# Side-chain changes in an antibody Fv modelled against a RelE/ParE family toxin

Target, a type II toxin-antitoxin system RelE/ParE family toxin from Halobacteria: MPLTVSEVTLHTEYVFSDLSSSKFSDQDKEDVLDDVDELREQLTTWNRYLNQSLGTLTTDGPHTVYRRRVGDLRSYFVRDGDTLWCIGVGERKNTYDRDLDKIIKRADTL

Starting Fv: VH: QVQLVQSGAEMKKPGASVKVSCKASGYTFTDYNIHWVRQAPGQGLEWMGWIRPLSGKTNYAQKFQDWVTMTRDTSINTAYMELRLRSDDTAVYYCARTFIYQDPRYFDDWGQGTLVTVSS VL: DIQMTQSPSFLSASVGDRVTITCRASQGISKYLAWYQQKPGKAPKLLIYAADKLQRGVPSRFGGSGSGTEFTLTISSLQPEDFATYYCQQGKYGRSTFGPGTKVEIK

A model of the two together, with the target as the first chain:
Amino acid sequence: MPLTVSEVTLHTEYVFSDLSSSKFSDQDKEDVLDDVDELREQLTTWNRYLNQSLGTLTTDGPHTVYRRRVGDLRSYFVRDGDTLWCIGVGERKNTYDRDLDKIIKRADTL
Amino acid sequence: QVQLVQSGAEMKKPGASVKVSCKASGYTFTDYNIHWVRQAPGQGLEWMGWIRPLSGKTNYAQKFQDWVTMTRDTSINTAYMELRLRSDDTAVYYCARTFIYQDPRYFDDWGQGTLVTVSS
Amino acid sequence: DIQMTQSPSFLSASVGDRVTITCRASQGISKYLAWYQQKPGKAPKLLIYAADKLQRGVPSRFGGSGSGTEFTLTISSLQPEDFATYYCQQGKYGRSTFGPGTKVEIK
Repeated sequence: MPLTVSEVTLHTEYVFSDLSSSKFSDQDKEDVLDDVDELREQLTTWNRYLNQSLGTLTTDGPHTVYRRRVGDLRSYFVRDGDTLWCIGVGERKNTYDRDLDKIIKRADTL
Repeated sequence: QVQLVQSGAEMKKPGASVKVSCKASGYTFTDYNIHWVRQAPGQGLEWMGWIRPLSGKTNYAQKFQDWVTMTRDTSINTAYMELRLRSDDTAVYYCARTFIYQDPRYFDDWGQGTLVTVSS
Repeated sequence: DIQMTQSPSFLSASVGDRVTITCRASQGISKYLAWYQQKPGKAPKLLIYAADKLQRGVPSRFGGSGSGTEFTLTISSLQPEDFATYYCQQGKYGRSTFGPGTKVEIK
């Protein structure tokens, strides 16, 4: 069955930590916030399936990690119950492996 | 220490506009959204909308769409709410803040309120 | 917009009583609900966020519970300074709404 969620949420501590790096501009912060708003509308107002709005990065292990392009950035998501959590942000030019260990470790804390 | 200090009470007639200011201190102004909430005499709290000082982006409650304009001036850490008034807009108008990454939103600091009285 | 209701609208109680206030949302808001206390002439004060988390500096006699559409604020032993009006607020991203309030008065 295609997956849906009833809620899309930023993880405050993790997203703030990532975006506080000096490599991210004020515009990068706005773009991430705007993208989460757009994603929430797609998934909870328009009732799209997760795979219509997000790319799947991995299904191995206890977490399915989703990702989404935000200009030169990449945002990462995991589902916990009926909530899709934005749990990290990285530069799009980085390999997934570089970000993935961080994201999996964070997902274990949900 | 965090403070949100609002402009003083206003007396207006229907059809006029009011512009209430909210000056922030004690924190990084652009890290927090500013919300506006009003309370008519003897009534409950009514959310009007928010502005994100970082960009100037706004989001208005449907009831106030086309009536309210929220602005800010980051050089003086001040948010503004302007409302075109009708006779039933007498209320105390509050500003309040929410961390821009806080999801869901809740208001951890509030201004002291500004009474706007609308009379003919 | 999500509609919020509260019950009761008005409650008369004595110091030491256990007080329970209920808040309902017109659609699911998970645990994204806050409670505020307001005394006459003052701005509201945050008590509870994320349905059940106590704001720093708030006495432990206050507690919150609930998820989805039904939420409860409990004051385990009412104190004289607790006579006030209490509001719930849903904080689903992008838009907020408040419940109509519950006034708690001395019996």

Antibody residues are marked HC (heavy chain) or LC (light chain) and numbered sequentially along each chain; unmarked residues belong to the target. Nothing here was measured, and all structures and outcomes are computed predictions.

In the starting model, CDR-H2 faced an acidic helical surface formed by D26, E30, D34 and D37. CDR-H3 covered a hydrophobic patch (V15, F16, L19, L33) and reached R40 and the strand bearing T9 and L10. CDR-L3 met E7 and R40. Each round modified the parent sequence, meaning the best design so far.

## Round 1

HC P53S + HC P104K + LC G94Y replaced residues without stable target contacts. After these changes, predicted affinity was far lower, and no reliable complex emerged. Altered CDR conformations may have been responsible, although the contacts offered no explanation.

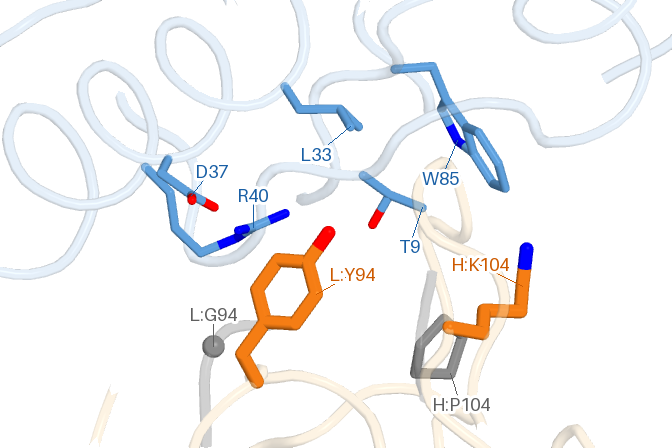
HC P104K and LC G94Y overlaid on the parent pose near D37 and R40, with old side chains gray, new ones orange and target residues blue. Dashes in these pictures mark polar contacts in a single prediction; the text goes by what most predictions agree on, which may be fewer bonds.

## Round 2

HC K57R + HC F99S + HC Y101E altered a lysine paired with D34 and D37 and two aromatics covering T12 and the hydrophobic patch. The variant was flagged as probably binding far more loosely than the parent sequence in the model. Its placement was uncertain; polar replacements, especially glutamate, plausibly suited the nonpolar surface poorly.

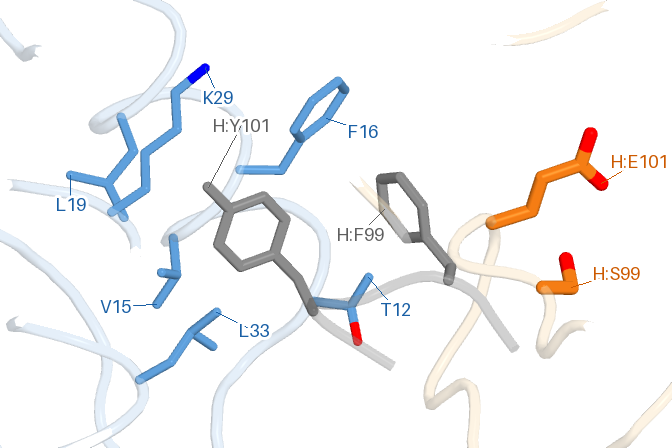
HC Y101E and HC F99S overlaid on the parent pose near T12, F16 and L33.

## Round 3

HC R52T + HC L54Y replaced an arginine salt-bridged to E30 and D34 and a leucine resting against D26 and E30. Modelling suggested that the binder lost much of its affinity. No dependable pose was found, perhaps because threonine could not complement the acidic helix.

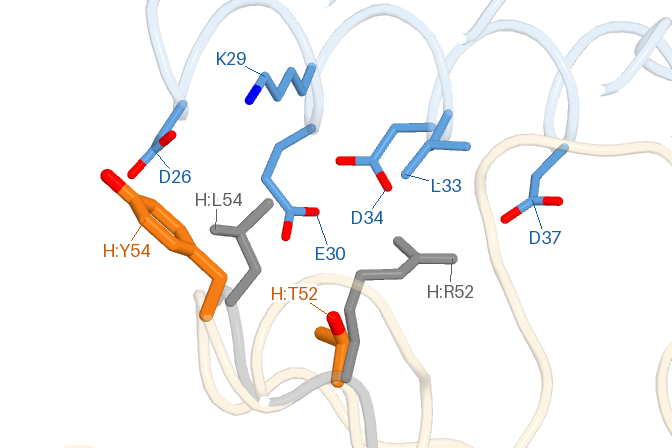
HC L54Y and HC R52T overlaid on the parent pose near D26, E30 and D34.

## Round 4

HC L54R + HC I100A changed the same leucine and an isoleucine lying against L33. This variant was predicted to engage the target far less strongly than the parent sequence did. Its contacts were unresolved, but added positive charge apparently could not make up for reduced aliphatic packing.

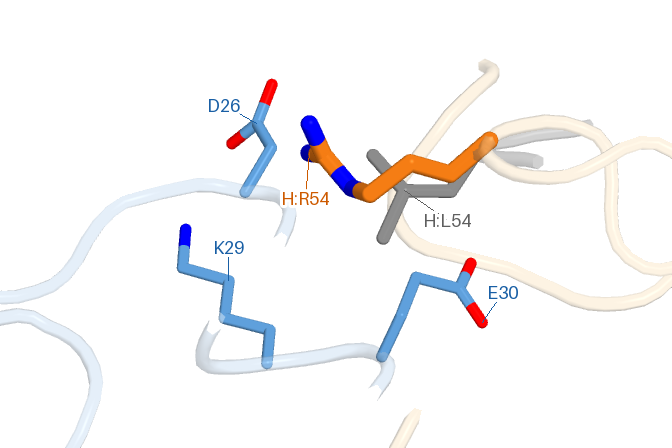
HC L54R overlaid on the parent pose near D26, K29 and E30.

## Round 5

HC L54D + HC D103N + LC K92S replaced the leucine beside D26 and E30, an aspartate bonded to R40 and the L10 backbone, and a lysine paired with E7. In the prediction, the combination seemed to hurt binding severely. The pose was uncertain; lost salt bridges and a carboxylate facing acidic residues could each have contributed.

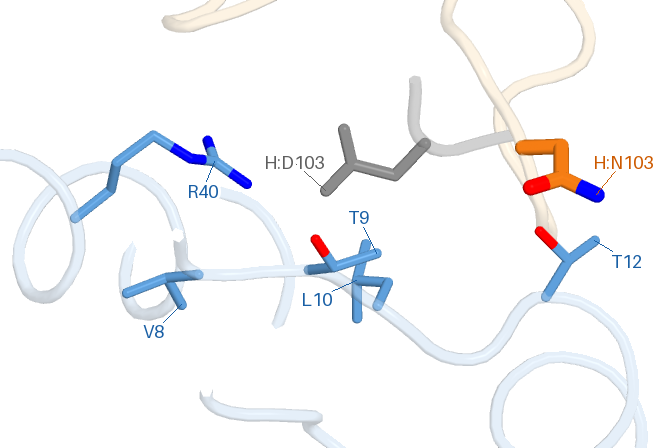
HC D103N overlaid on the parent pose near T9, L10 and R40.

## Round 6

HC Y101F + LC Y32R + LC G94P changed the tyrosine on the hydrophobic patch, a tyrosine grazing E7, T9 and W85, and a glycine without lasting contacts. After these changes, computed affinity was lower.

HC F101 stayed on the patch and kept the backbone hydrogen bond to T12, while LC P94 brushed D37. LC R32 formed a salt bridge with E7 and hydrogen bonds to T9 and the V8 backbone, but lay near R40. That repulsion, or loss of the HC Y101 hydroxyl, may have outweighed the new bonds.

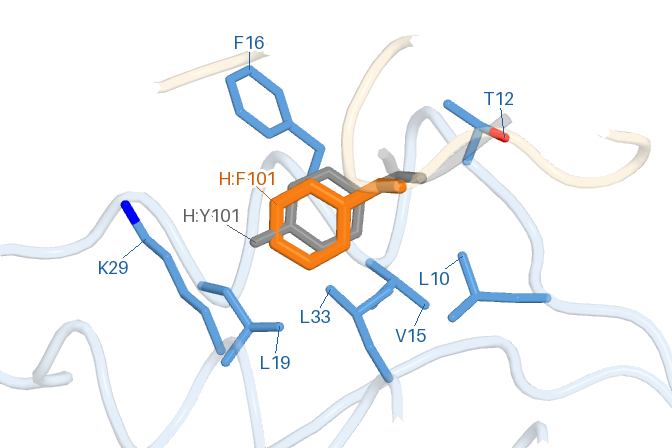
HC Y101F among L10, F16, L19 and L33.

## Round 7

HC Y101G + HC Q102D + LC Y32R replaced the same two tyrosines and a glutamine that skimmed T12. Predictions flagged the variant as probably much looser than the parent sequence. It could not be placed reliably, and glycine presumably left the hydrophobic patch uncovered.

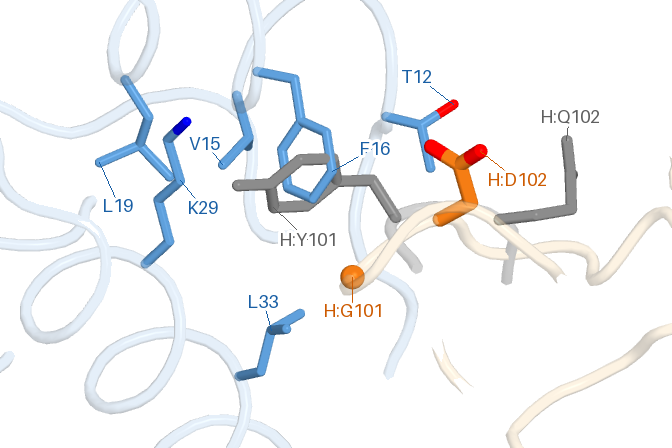
HC Y101G and HC Q102D near T12, F16 and L33.

## Round 8

HC D103I + LC Y32L + LC Y93N replaced the aspartate linking L10 and R40, the tyrosine near E7 and a tyrosine lying against R40. Modelling suggested a large loss of affinity. No clear binding mode remained, possibly because isoleucine could not reproduce the aspartate's polar bonds and asparagine offered R40 less surface.

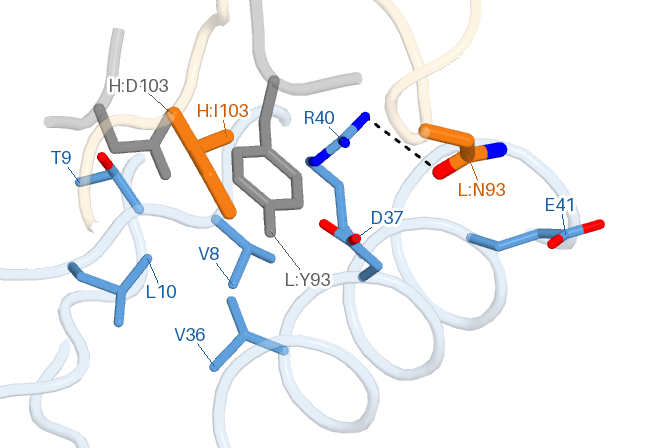
HC D103I and LC Y93N near T9, L10 and R40.

## Round 9

LC D52S + LC Q55E changed CDR-L2 residues that made no persistent target contact. The variant was predicted to engage the target about as strongly as the parent sequence, which was retained. Neither new residue gained a steady contact, which probably explained the indifference.

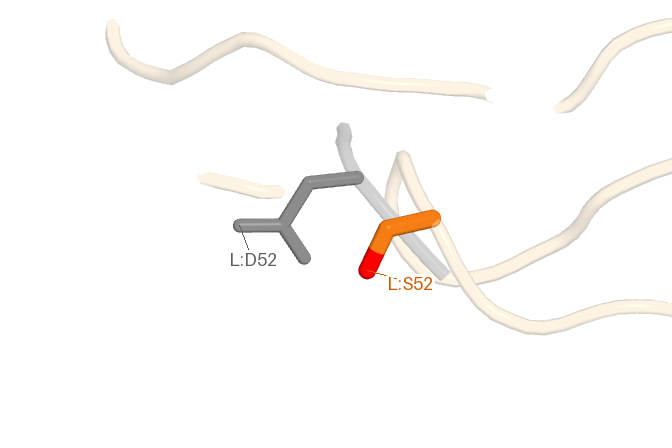
LC D52S, with no target residue near enough to draw.

## Round 10

HC F99R + LC Y93H replaced the phenylalanine against T12 and F16 and the tyrosine against R40. The pair seemed to hurt modelled binding greatly. The geometry was unresolved, but a charged arginine was likely a poor partner for F16.

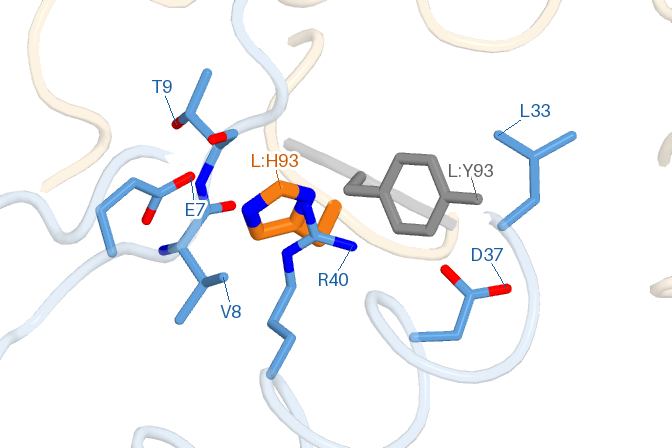
LC Y93H overlaid on the parent pose near D37 and R40.

## Round 11

HC L54G + HC I100L + HC Y101G altered residues contacting D26 and E30, L33, and the wider hydrophobic patch, respectively. After these changes, expected affinity was much lower. No trustworthy pose resulted; the glycines probably removed packing surface and loosened both loops.

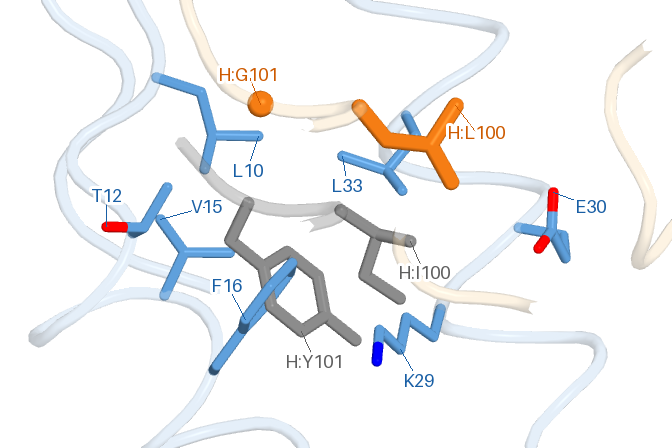
HC Y101G and HC I100L near V15, F16 and L33.

## Round 12

HC K57E + LC S30N + LC Y32F changed the lysine paired with D34 and D37, a serine without stable contacts and the tyrosine grazing E7 and T9. The model flagged binding as probably far looser than that of the parent sequence. Placement was unreliable, and charge reversal beside the target's aspartates was a plausible cause of the loss.

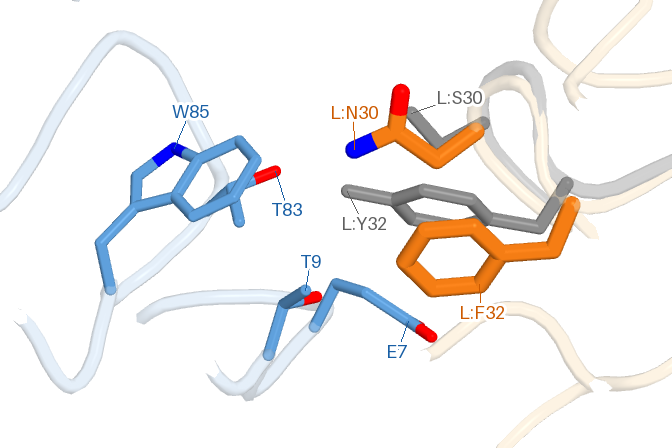
LC Y32F and LC S30N overlaid on the parent pose near E7, T9 and W85.

## Round 13

HC L54Y + HC S55H replaced the leucine against D26 and E30 and a serine hydrogen-bonded to E30. Modelling suggested that affinity fell sharply. The complex was poorly defined; adjacent rings may have been too bulky so close to the helix.

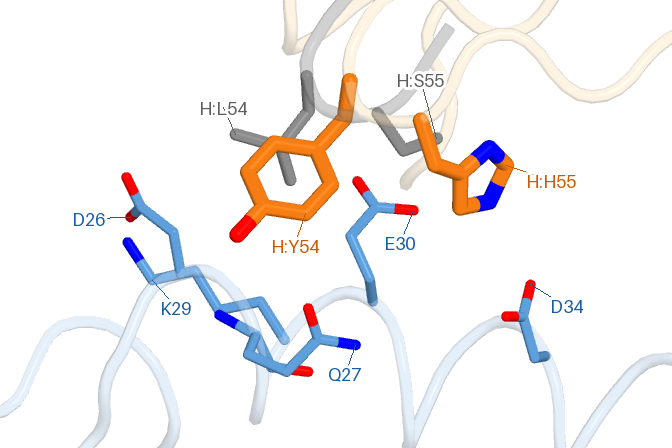
HC L54Y and HC S55H near D26, K29 and E30.

## Round 14

HC P53S + LC D52S + LC G94P changed residues that lacked consistent target contacts. The variant was predicted to engage the target more strongly than the parent sequence did, and all three changes were carried forward.

Neither serine made steady contact, and LC P94 only brushed D37, so contacts explained little. Proline may have stiffened CDR-L3 favourably, but no change was tested alone. Each had appeared earlier in a neutral or unfavourable combination.

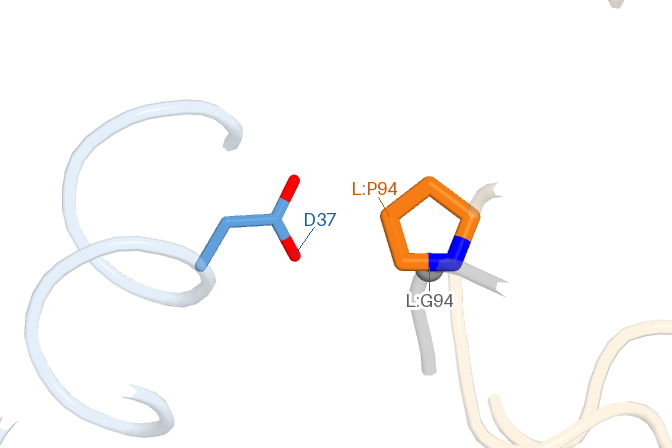
LC G94P beside D37.

## Round 15

HC P104K + LC Q55E + LC P94Y replaced two residues without stable contacts and the new proline near D37. The set seemed to hurt predicted binding badly and was not kept. No reliable pose emerged. Round 1 also contained HC K104 and LC Y94, suggesting that one or both disturbed the CDR3 loops.

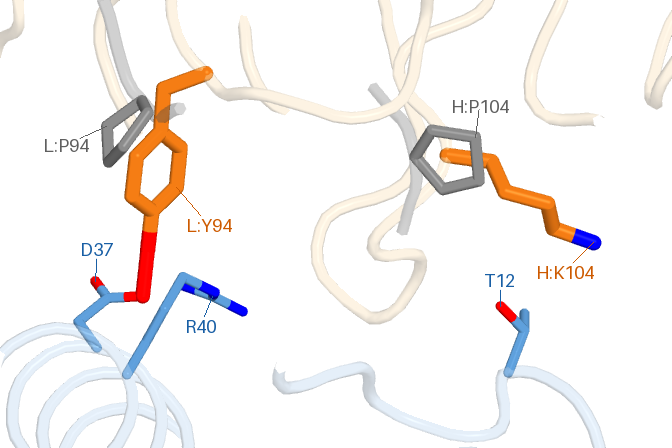
LC P94Y and HC P104K near T12, D37 and R40.

## Round 16

HC S55T + HC F99Y changed the serine bonded to E30 and the phenylalanine against T12 and F16. After these changes, predicted affinity was far higher, and both were kept.

HC T55 preserved the hydrogen bond to E30 and added packing against D26, plausibly through its extra methyl group. HC Y99 contacted T12 but no longer F16, and HC R52 lost its contact with L33. These shifts did not fully explain so large a gain, and neither change could be credited alone.

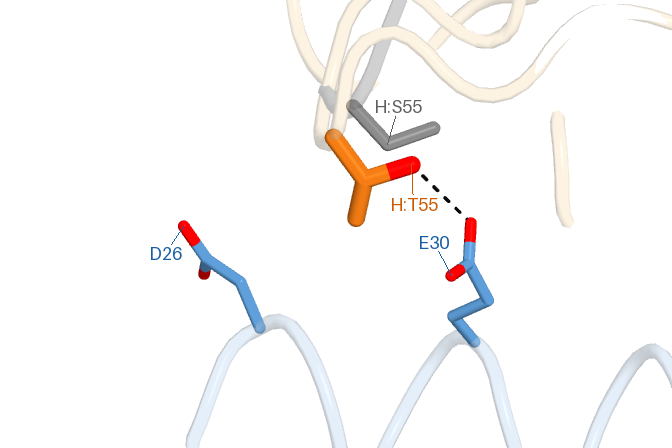
HC S55T beside D26 and E30.

## Final design and target preferences

The best design carried HC P53S + HC S55T + HC F99Y + LC D52S + LC G94P and was predicted to bind far better than the starting Fv, with a confidently modelled interface.

Final Fv: VH: QVQLVQSGAEMKKPGASVKVSCKASGYTFTDYNIHWVRQAPGQGLEWMGWIRSLTGKTNYAQKFQDWVTMTRDTSINTAYMELRLRSDDTAVYYCARTYIYQDPRYFDDWGQGTLVTVSS VL: DIQMTQSPSFLSASVGDRVTITCRASQGISKYLAWYQQKPGKAPKLLIYAASKLQRGVPSRFGGSGSGTEFTLTISSLQPEDFATYYCQQGKYPRSTFGPGTKVEIK

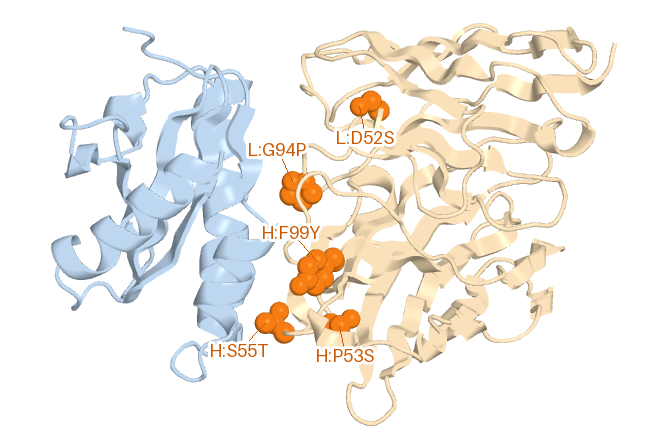
The final complex, with the target pale blue, the binder pale orange and side chains differing from the start shown as orange spheres.

Because changes came in groups, preferences at single positions are inferences. Along the acidic helix, the predictions favoured positive charge: HC R52 paired with E30 and D34, HC K57 with D34, and HC R105, which was never varied, with D37. Beside these, they favoured leucine at HC 54 and a small hydroxyl-bearing residue at HC 55, threonine in the best design.

In CDR-H3, they favoured an aromatic at HC 99 against T12, isoleucine at HC 100 against L33, tyrosine at HC 101 on the hydrophobic patch, and aspartate at HC 103 linking the L10 backbone and R40. The final light chain supplied hydrogen bonds from LC S30 to E7, LC Y32 to V8 and T9, LC K92 to T44 and LC Y93 to T45, while LC P94 rested against D37.

The predictions disfavoured combinations that placed acidic or bulky aromatic residues against the acidic helix, stripped aromatic rings from CDR-H3, removed the salt bridges of HC R52 or HC D103, or paired lysine at HC 104 with tyrosine at LC 94.